Interviewer: The starting design is a nanobody against a DUF4878 domain-containing protein from Poribacteria bacterium.

Target: MKPRYLLLSILLILACSNRNTPQAVCEDFIYNYYQRADQTAALQLSHALAAEKLTDEIARVSEVRTPGQQVDEMPKIEYELIGKEEESTHVLFNYKLTIEIRGATTHTRKVVIQTEQIDGRWKVVNFDEY

Nanobody: QVQLQESGGGLVQAGGSLRLSCTTSGFTSSNRYLSWFRQAPGEEREFVGAIVWSDGSTYYADSVKGRFTISRDNAKNTFYLQMNSLKTEDTAVYYCAAGDGPIGLITSPSYYQYWGQGTQVTVSS

Predicted structure:
Amino acid sequence: MKPRYLLLSILLILACSNRNTPQAVCEDFIYNYYQRADQTAALQLSHALAAEKLTDEIARVSEVRTPGQQVDEMPKIEYELIGKEEESTHVLFNYKLTIEIRGATTHTRKVVIQTEQIDGRWKVVNFDEY
Amino acid sequence: QVQLQESGGGLVQAGGSLRLSCTTSGFTSSNRYLSWFRQAPGEEREFVGAIVWSDGSTYYADSVKGRFTISRDNAKNTFYLQMNSLKTEDTAVYYCAAGDGPIGLITSPSYYQYWGQGTQVTVSS
């Protein structure tokens, strides 16, 4: 393989570091919604029921604060993928969230995030906590 | 539109028990968290515990875990804080609050949109 083709192949791999995949969209959703508390940024990744839920939540929250506005002490949230289910039209991801807040017991919750491809873009179409 | 009113505060001896009530009006399923906070003189508001309305999951501050229990009665639009094994350091004004949004913010007072007026709990030795 010629050195120029190798460099071009490396650049294409780096340029194809692709956030338009089901898992990347879920990670970006968790970052914006859970870790940053930024519902507006999370809404941009969302469609269908997820977008409806976030739109309604933003309307309620905006009565007292700006979505994404930092609070006095932001929690530390870690996530771990615990399950993945691929179907013909969607991909489901199950995550365990570990929520650490100073002065409180470490808490866990699970979230299922459903993704679908909408006009060439992967979007979060639903999310539910349990 | 959501209104919260606490009741059940008072004077109690250390080791005793007390149950606080928070009556809600205008509450809907879109208000995802109901929480108790407390504030002692000269202190910031401190998270006590929360209930996730949709599934009944509860969360507690380390200082009250095992002594305090949150429960709800949907038919009466009321949720409760059962406080057992009370200590003098539990003396504070207790507030109920209702909020919505990401779960990670449940312990922050600035997360909650609606607040009651507070009820005094005094624990004497």

How does it sit?

Designer: Every structure and outcome here is computed, not measured. Numbering is sequential along each chain, not an antibody scheme. In CDR3, P102, I103 and L105 cover a largely hydrophobic patch including target Y33, Y34, A37, M74 and I99. Binder R32, D55 and D100 form salt bridges with target E129, R109 and R60, respectively.

Interviewer: Binder T107, in CDR3, rests against target I101. What does T107V do to engagement?

Designer: Probably nothing, by prediction, so the start remains the incumbent, our best so far. Valine meets the same isoleucine, suggesting the hydroxyl is dispensable.

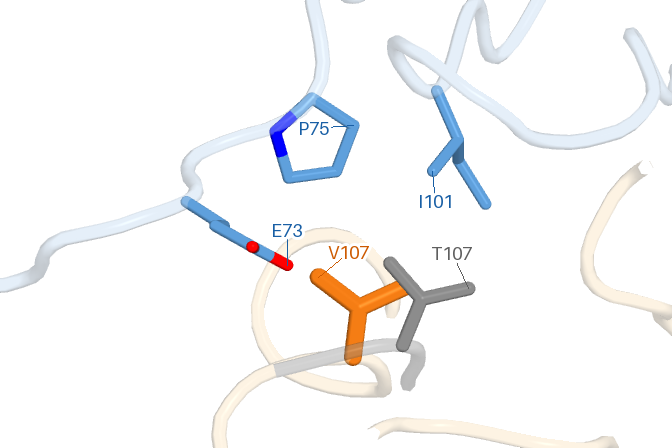
T107V beside target E73, P75 and I101, with the old side chain gray, the new orange and target residues blue. Each close-up shows one of several predicted models, with close polar atoms joined by dashes; the text counts only contacts that most of the models share.

Interviewer: In CDR3, G101 grazes target Y33, Q39 and E57, while I103 contacts target Y34, I99 and R109. G101V/I103F: good idea or bad?

Designer: Neither, really. Predicted binding holds steady, and the incumbent stays. The valine finds no stable partner. The phenylalanine leaves target Y34, lies against L97, I99 and H107 through R109, and makes a backbone hydrogen bond to E129. Gains and losses may cancel.

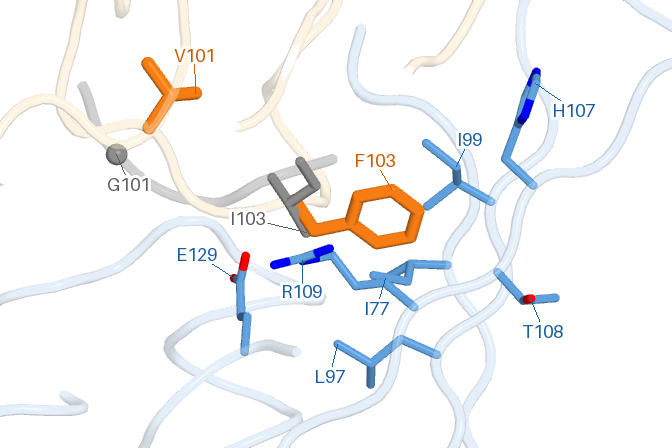
G101V/I103F with target L97, I99, H107, R109 and E129.

Interviewer: D55, in CDR2, pairs with target R109, and S108, in CDR3, brushes target V71. Does D55W/S108H strengthen binding?

Designer: No, modelled binding weakens. Tryptophan lies against target R109, E129 and Y130, and histidine against V71. That packing may not repay the lost salt bridge, though neither substitution is tested alone.

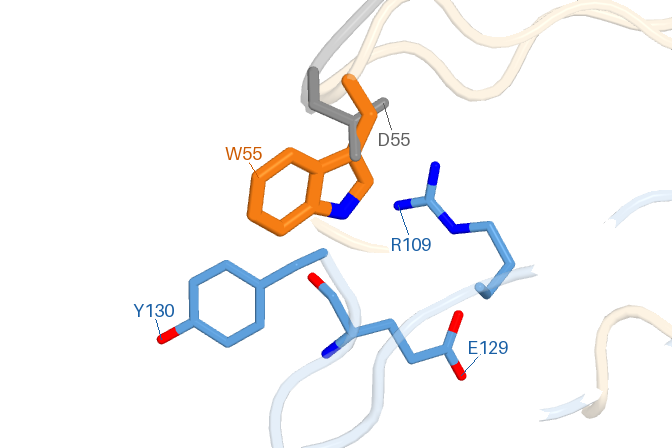
D55W with target R109, E129 and Y130.

Interviewer: G104, in CDR3, lightly touches target P75, I77 and I101, and binder G101 skims target Y33, Q39 and E57. Your estimate for G101S/G104R?

Designer: It likely impairs binding severely. No reliable pose is predicted, so contacts cannot explain it. The loop may need glycine's small size or backbone freedom.

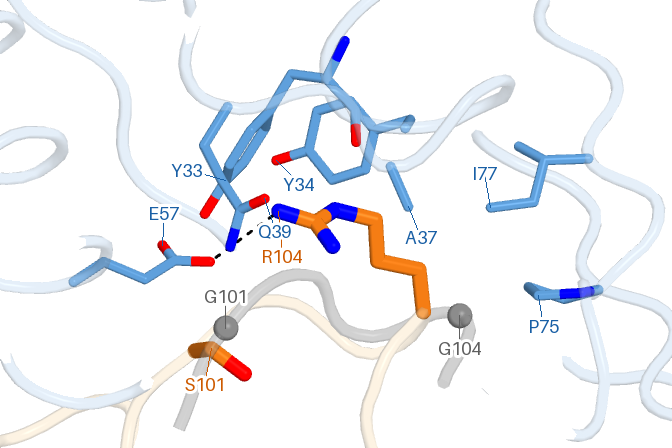
G101S/G104R with target Y33, Q39, E57, P75 and I77.

Interviewer: Any benefit from G104Y alone, replacing that glycine beside target P75 and I77?

Designer: None; it's a predicted liability. Tyrosine contacts target Y33, Y34, A37, P75 and I77 and hydrogen-bonds to the backbone of that Y33. But binder P102 and L105 both lose target A37, so the ring may displace its neighbours.

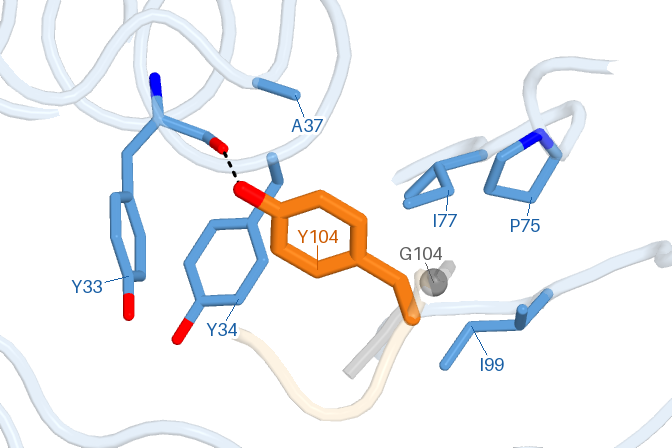
G104Y with target Y33, Y34, A37, P75 and I77.

Interviewer: In CDR3, D100 pairs with target R60 but sits near the like-charged E57. Binder Q113 hydrogen-bonds to the backbone of target R60 and touches V64. What do you predict for D100Y/Q113F?

Designer: Probably far weaker engagement, with no dependable pose. Losing the salt bridge and adding two bulky rings plausibly outweighs any relief from repulsion.

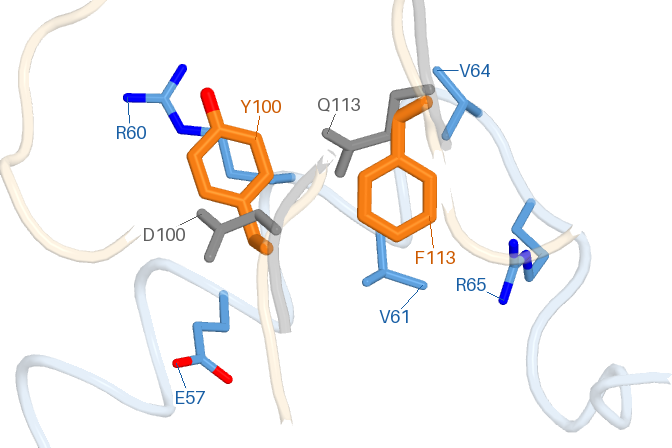
D100Y/Q113F with target E57, R60, V61 and V64.

Interviewer: Binder G101 still skims target Y33, Q39 and E57, and P109, also in CDR3, has no lasting contact. Is G101V/P109A a good idea or a bad one?

Designer: Good: predicted affinity rises, and this becomes the incumbent. Valine only grazes target E57 and alanine has no steady partner, but binder S110 gains a hydrogen bond to target R65. Removing proline may let the loop settle differently, though the pair leaves the credit uncertain.

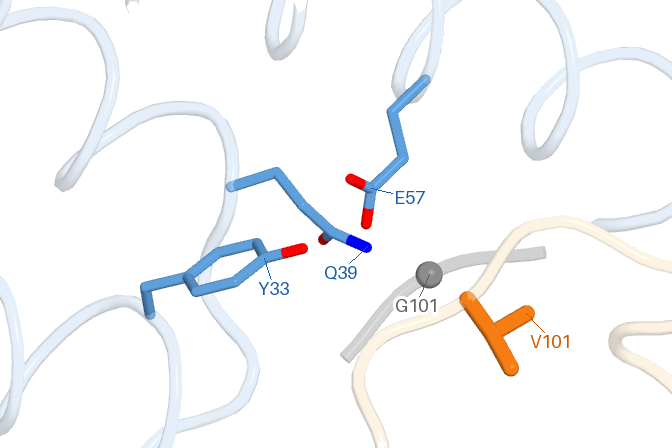
G101V with target Y33, Q39 and E57.

Interviewer: In CDR3, P102 now rests on target Y33, and Y114 brushes target R60 and E63. Does P102V/Y114T bind more strongly than the incumbent?

Designer: No, computed binding weakens. Valine reaches target Y33 and Y34, but threonine makes no stable contact, and binder S110 and Y111 lose their hydrogen bonds to target R65. Either original residue may support the loop's shape.

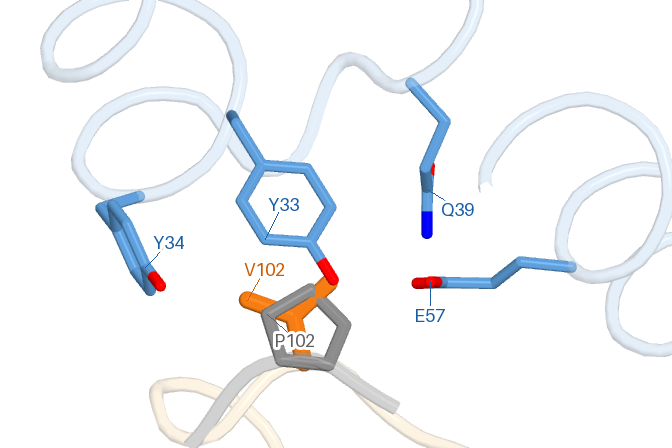
P102V with target Y33, Y34, Q39 and E57.

Interviewer: R32, in CDR1, bridges target E57 and E129 and hydrogen-bonds to target Y33. Binder S110 bonds to target R65. How would you judge R32K/S110V?

Designer: It is expected to impair binding. Lysine keeps target Y33 and E57 but loses E129, while valine gives up R65 and merely brushes V64. Either lost polar link could be responsible.

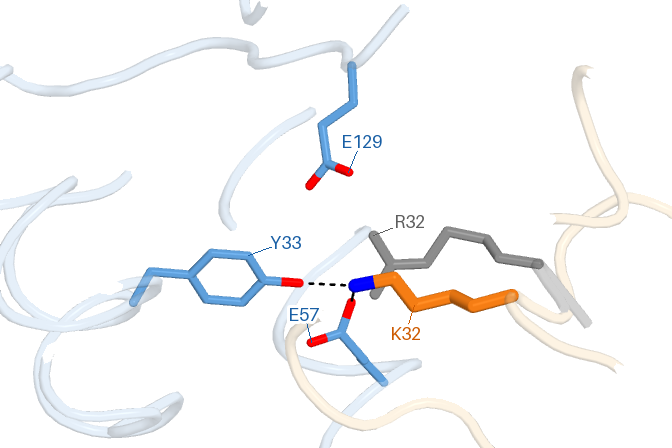
R32K with target Y33, E57 and E129.

Interviewer: The binder's own Y33, in CDR1, grazes target E129, and binder I103 contacts target Y34, I99 and R109. Any benefit from Y33F/I103L?

Designer: Yes, a predicted benefit, and both substitutions join the incumbent. Phenylalanine has no steady contact. Leucine keeps target Y34 and I99 and trades R109 for I77, plausibly a better hydrophobic fit, although its effect isn't isolated. In the framework, F47 gains packing against target I101, while binder Y60 and D62 gain hydrogen bonds to target H107 and T105.

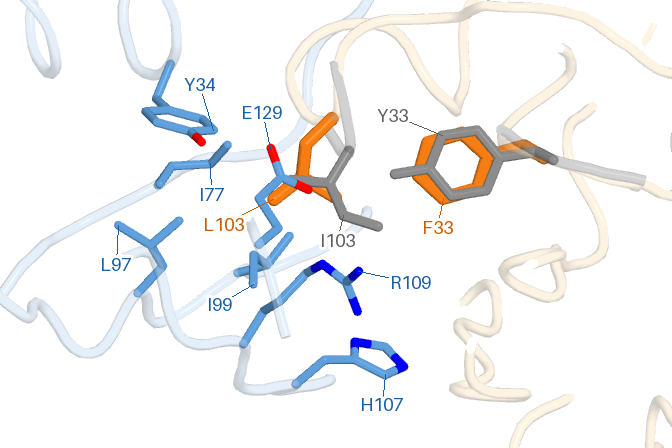
Y33F/I103L with target Y34, I77, I99, R109 and E129.

Interviewer: In this incumbent, G104 lightly touches target Y34, A37, M74, P75 and I77. What is your prediction for G104Y here?

Designer: Probably weaker engagement again. Tyrosine lies against target Y33, A37, Q39 and M74 and hydrogen-bonds to Q39 and E57, but binder R32 loses its links to target Y33 and E57. In both backgrounds, the ring seems to gain contacts at other residues' expense.

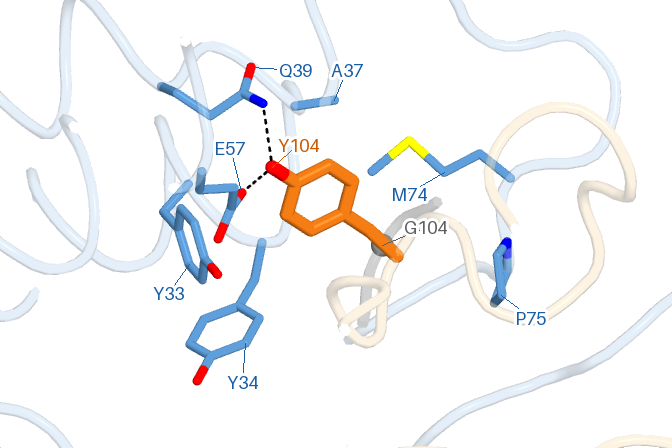
G104Y with target Y33, A37, Q39, E57 and M74.

Interviewer: Binder V101 now has no stable target contact. Is reverting it, V101G, good or bad?

Designer: Good; modelled affinity rises, giving a new incumbent. Glycine skims target Y33, Q39, E57 and V61, and binder P102 regains target A37, although binder R32 loses target Y33 and E57. Glycine may let the loop seat better. That points to P109A as the useful half of the earlier pair. The bond from binder S110 to target R65 also disappears, so it seems inessential.

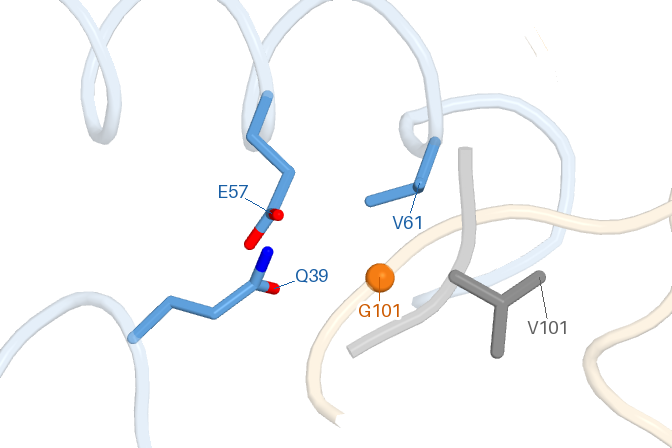
V101G with target Q39, E57 and V61.

Interviewer: Y59, in CDR2, leans on target H107, while binder D100 pairs with target R60 and touches V61. Does Y59H/D100Y bring stronger binding?

Designer: No, predicted binding weakens sharply, and no trustworthy pose emerges. Both trials containing D100Y end this way, which suggests the aspartate matters, though each carries a second substitution.

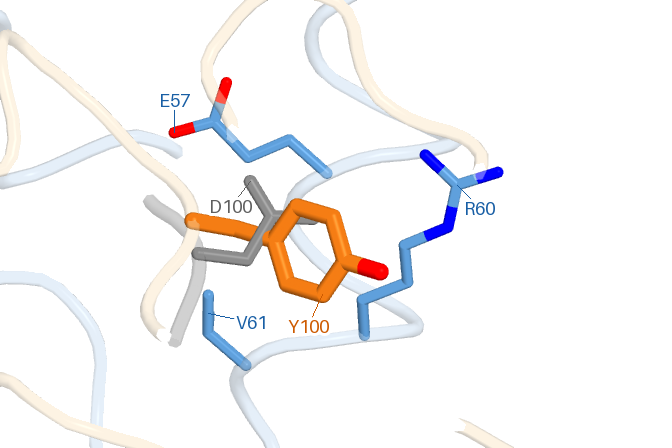
D100Y with target E57, R60 and V61.

Interviewer: V52, in CDR2, just reaches target R109, and binder L103 nestles against target Y34, I77 and I99. Would V52Y/L103M improve, impair or maintain binding?

Designer: It is predicted to impair it greatly. The pose shifts, with tyrosine against target R109 and methionine leaving Y34 and I77 for R109 and E129. Framework Y60 and K65 lose hydrogen bonds to target H107 and T106. Extra bulk in CDR2, a poorer hydrophobic fit, or both may unseat the nanobody.

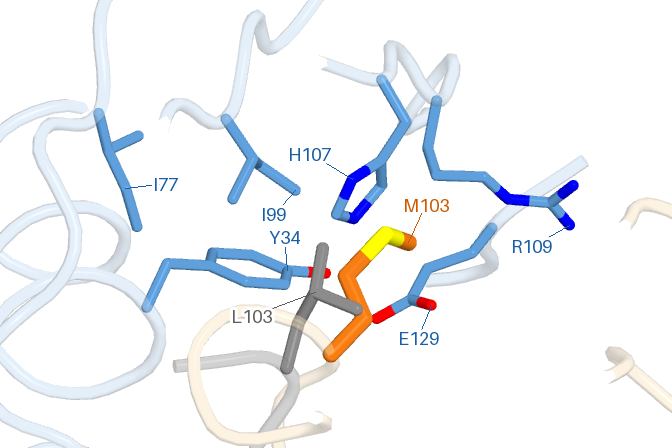
L103M with target Y34, I77, I99, R109 and E129.

Interviewer: Binder S108 now hydrogen-bonds to the backbone of target E73. Any benefit from S108R?

Designer: None; it's a large predicted liability. Arginine lies against target V71 and loses that bond. Despite the acidic target D72 and E73 nearby, no salt bridge forms. This spot probably suits a short side chain that can approach the backbone.

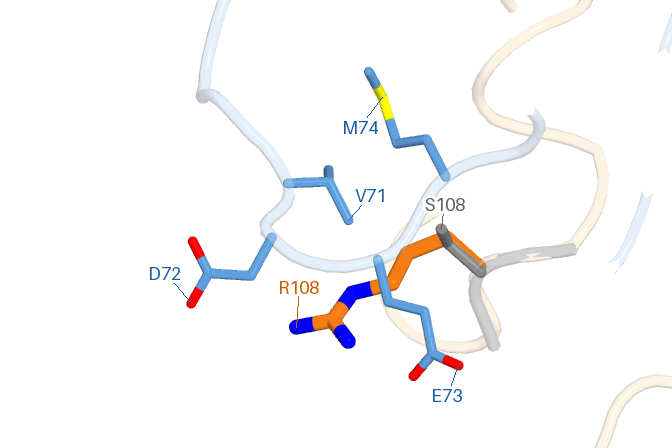
S108R with target V71, D72, E73 and M74.

Interviewer: Which design is best overall?

Designer: The one carrying Y33F/I103L/P109A, with glycine restored at 101. It is predicted to bind far better than the start, with a confidently modelled interface.

Its sequence: QVQLQESGGGLVQAGGSLRLSCTTSGFTSSNRFLSWFRQAPGEEREFVGAIVWSDGSTYYADSVKGRFTISRDNAKNTFYLQMNSLKTEDTAVYYCAAGDGPLGLITSASYYQYWGQGTQVTVSS

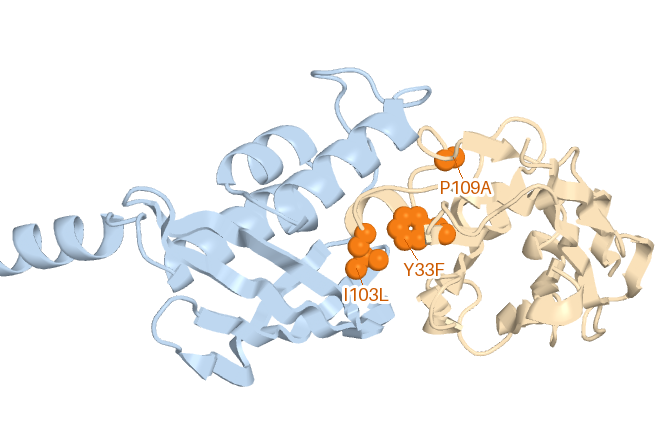
The final complex, target pale blue and binder pale orange, with the Y33F/I103L/P109A side chains as orange spheres.

Interviewer: So what does this target want from a binder?

Designer: The predictions favor a compact hydrophobic CDR3 tip: proline at 102 against target Y33, A37 and Q39, leucine at 103 against target Y34, I77 and I99, and glycines at 101 and 104. Binder 107 accepts threonine or valine against target I101. Binder F33 and A109 may help indirectly, though neither is tested alone.

Around that core, they favor keeping the salt bridges from binder R32, D55 and D100 to target E129, R109 and R60, and a small hydrogen-bond donor at binder 108. The framework contributes too, with F47, Y60, D62 and K65 lying along target residues 101 to 107.

They disfavor bulk at binder 104 and 108, and designs that swap salt-bridging aspartates for aromatics. A larger side chain can add contacts and still lower predicted affinity, so check what its neighbours lose.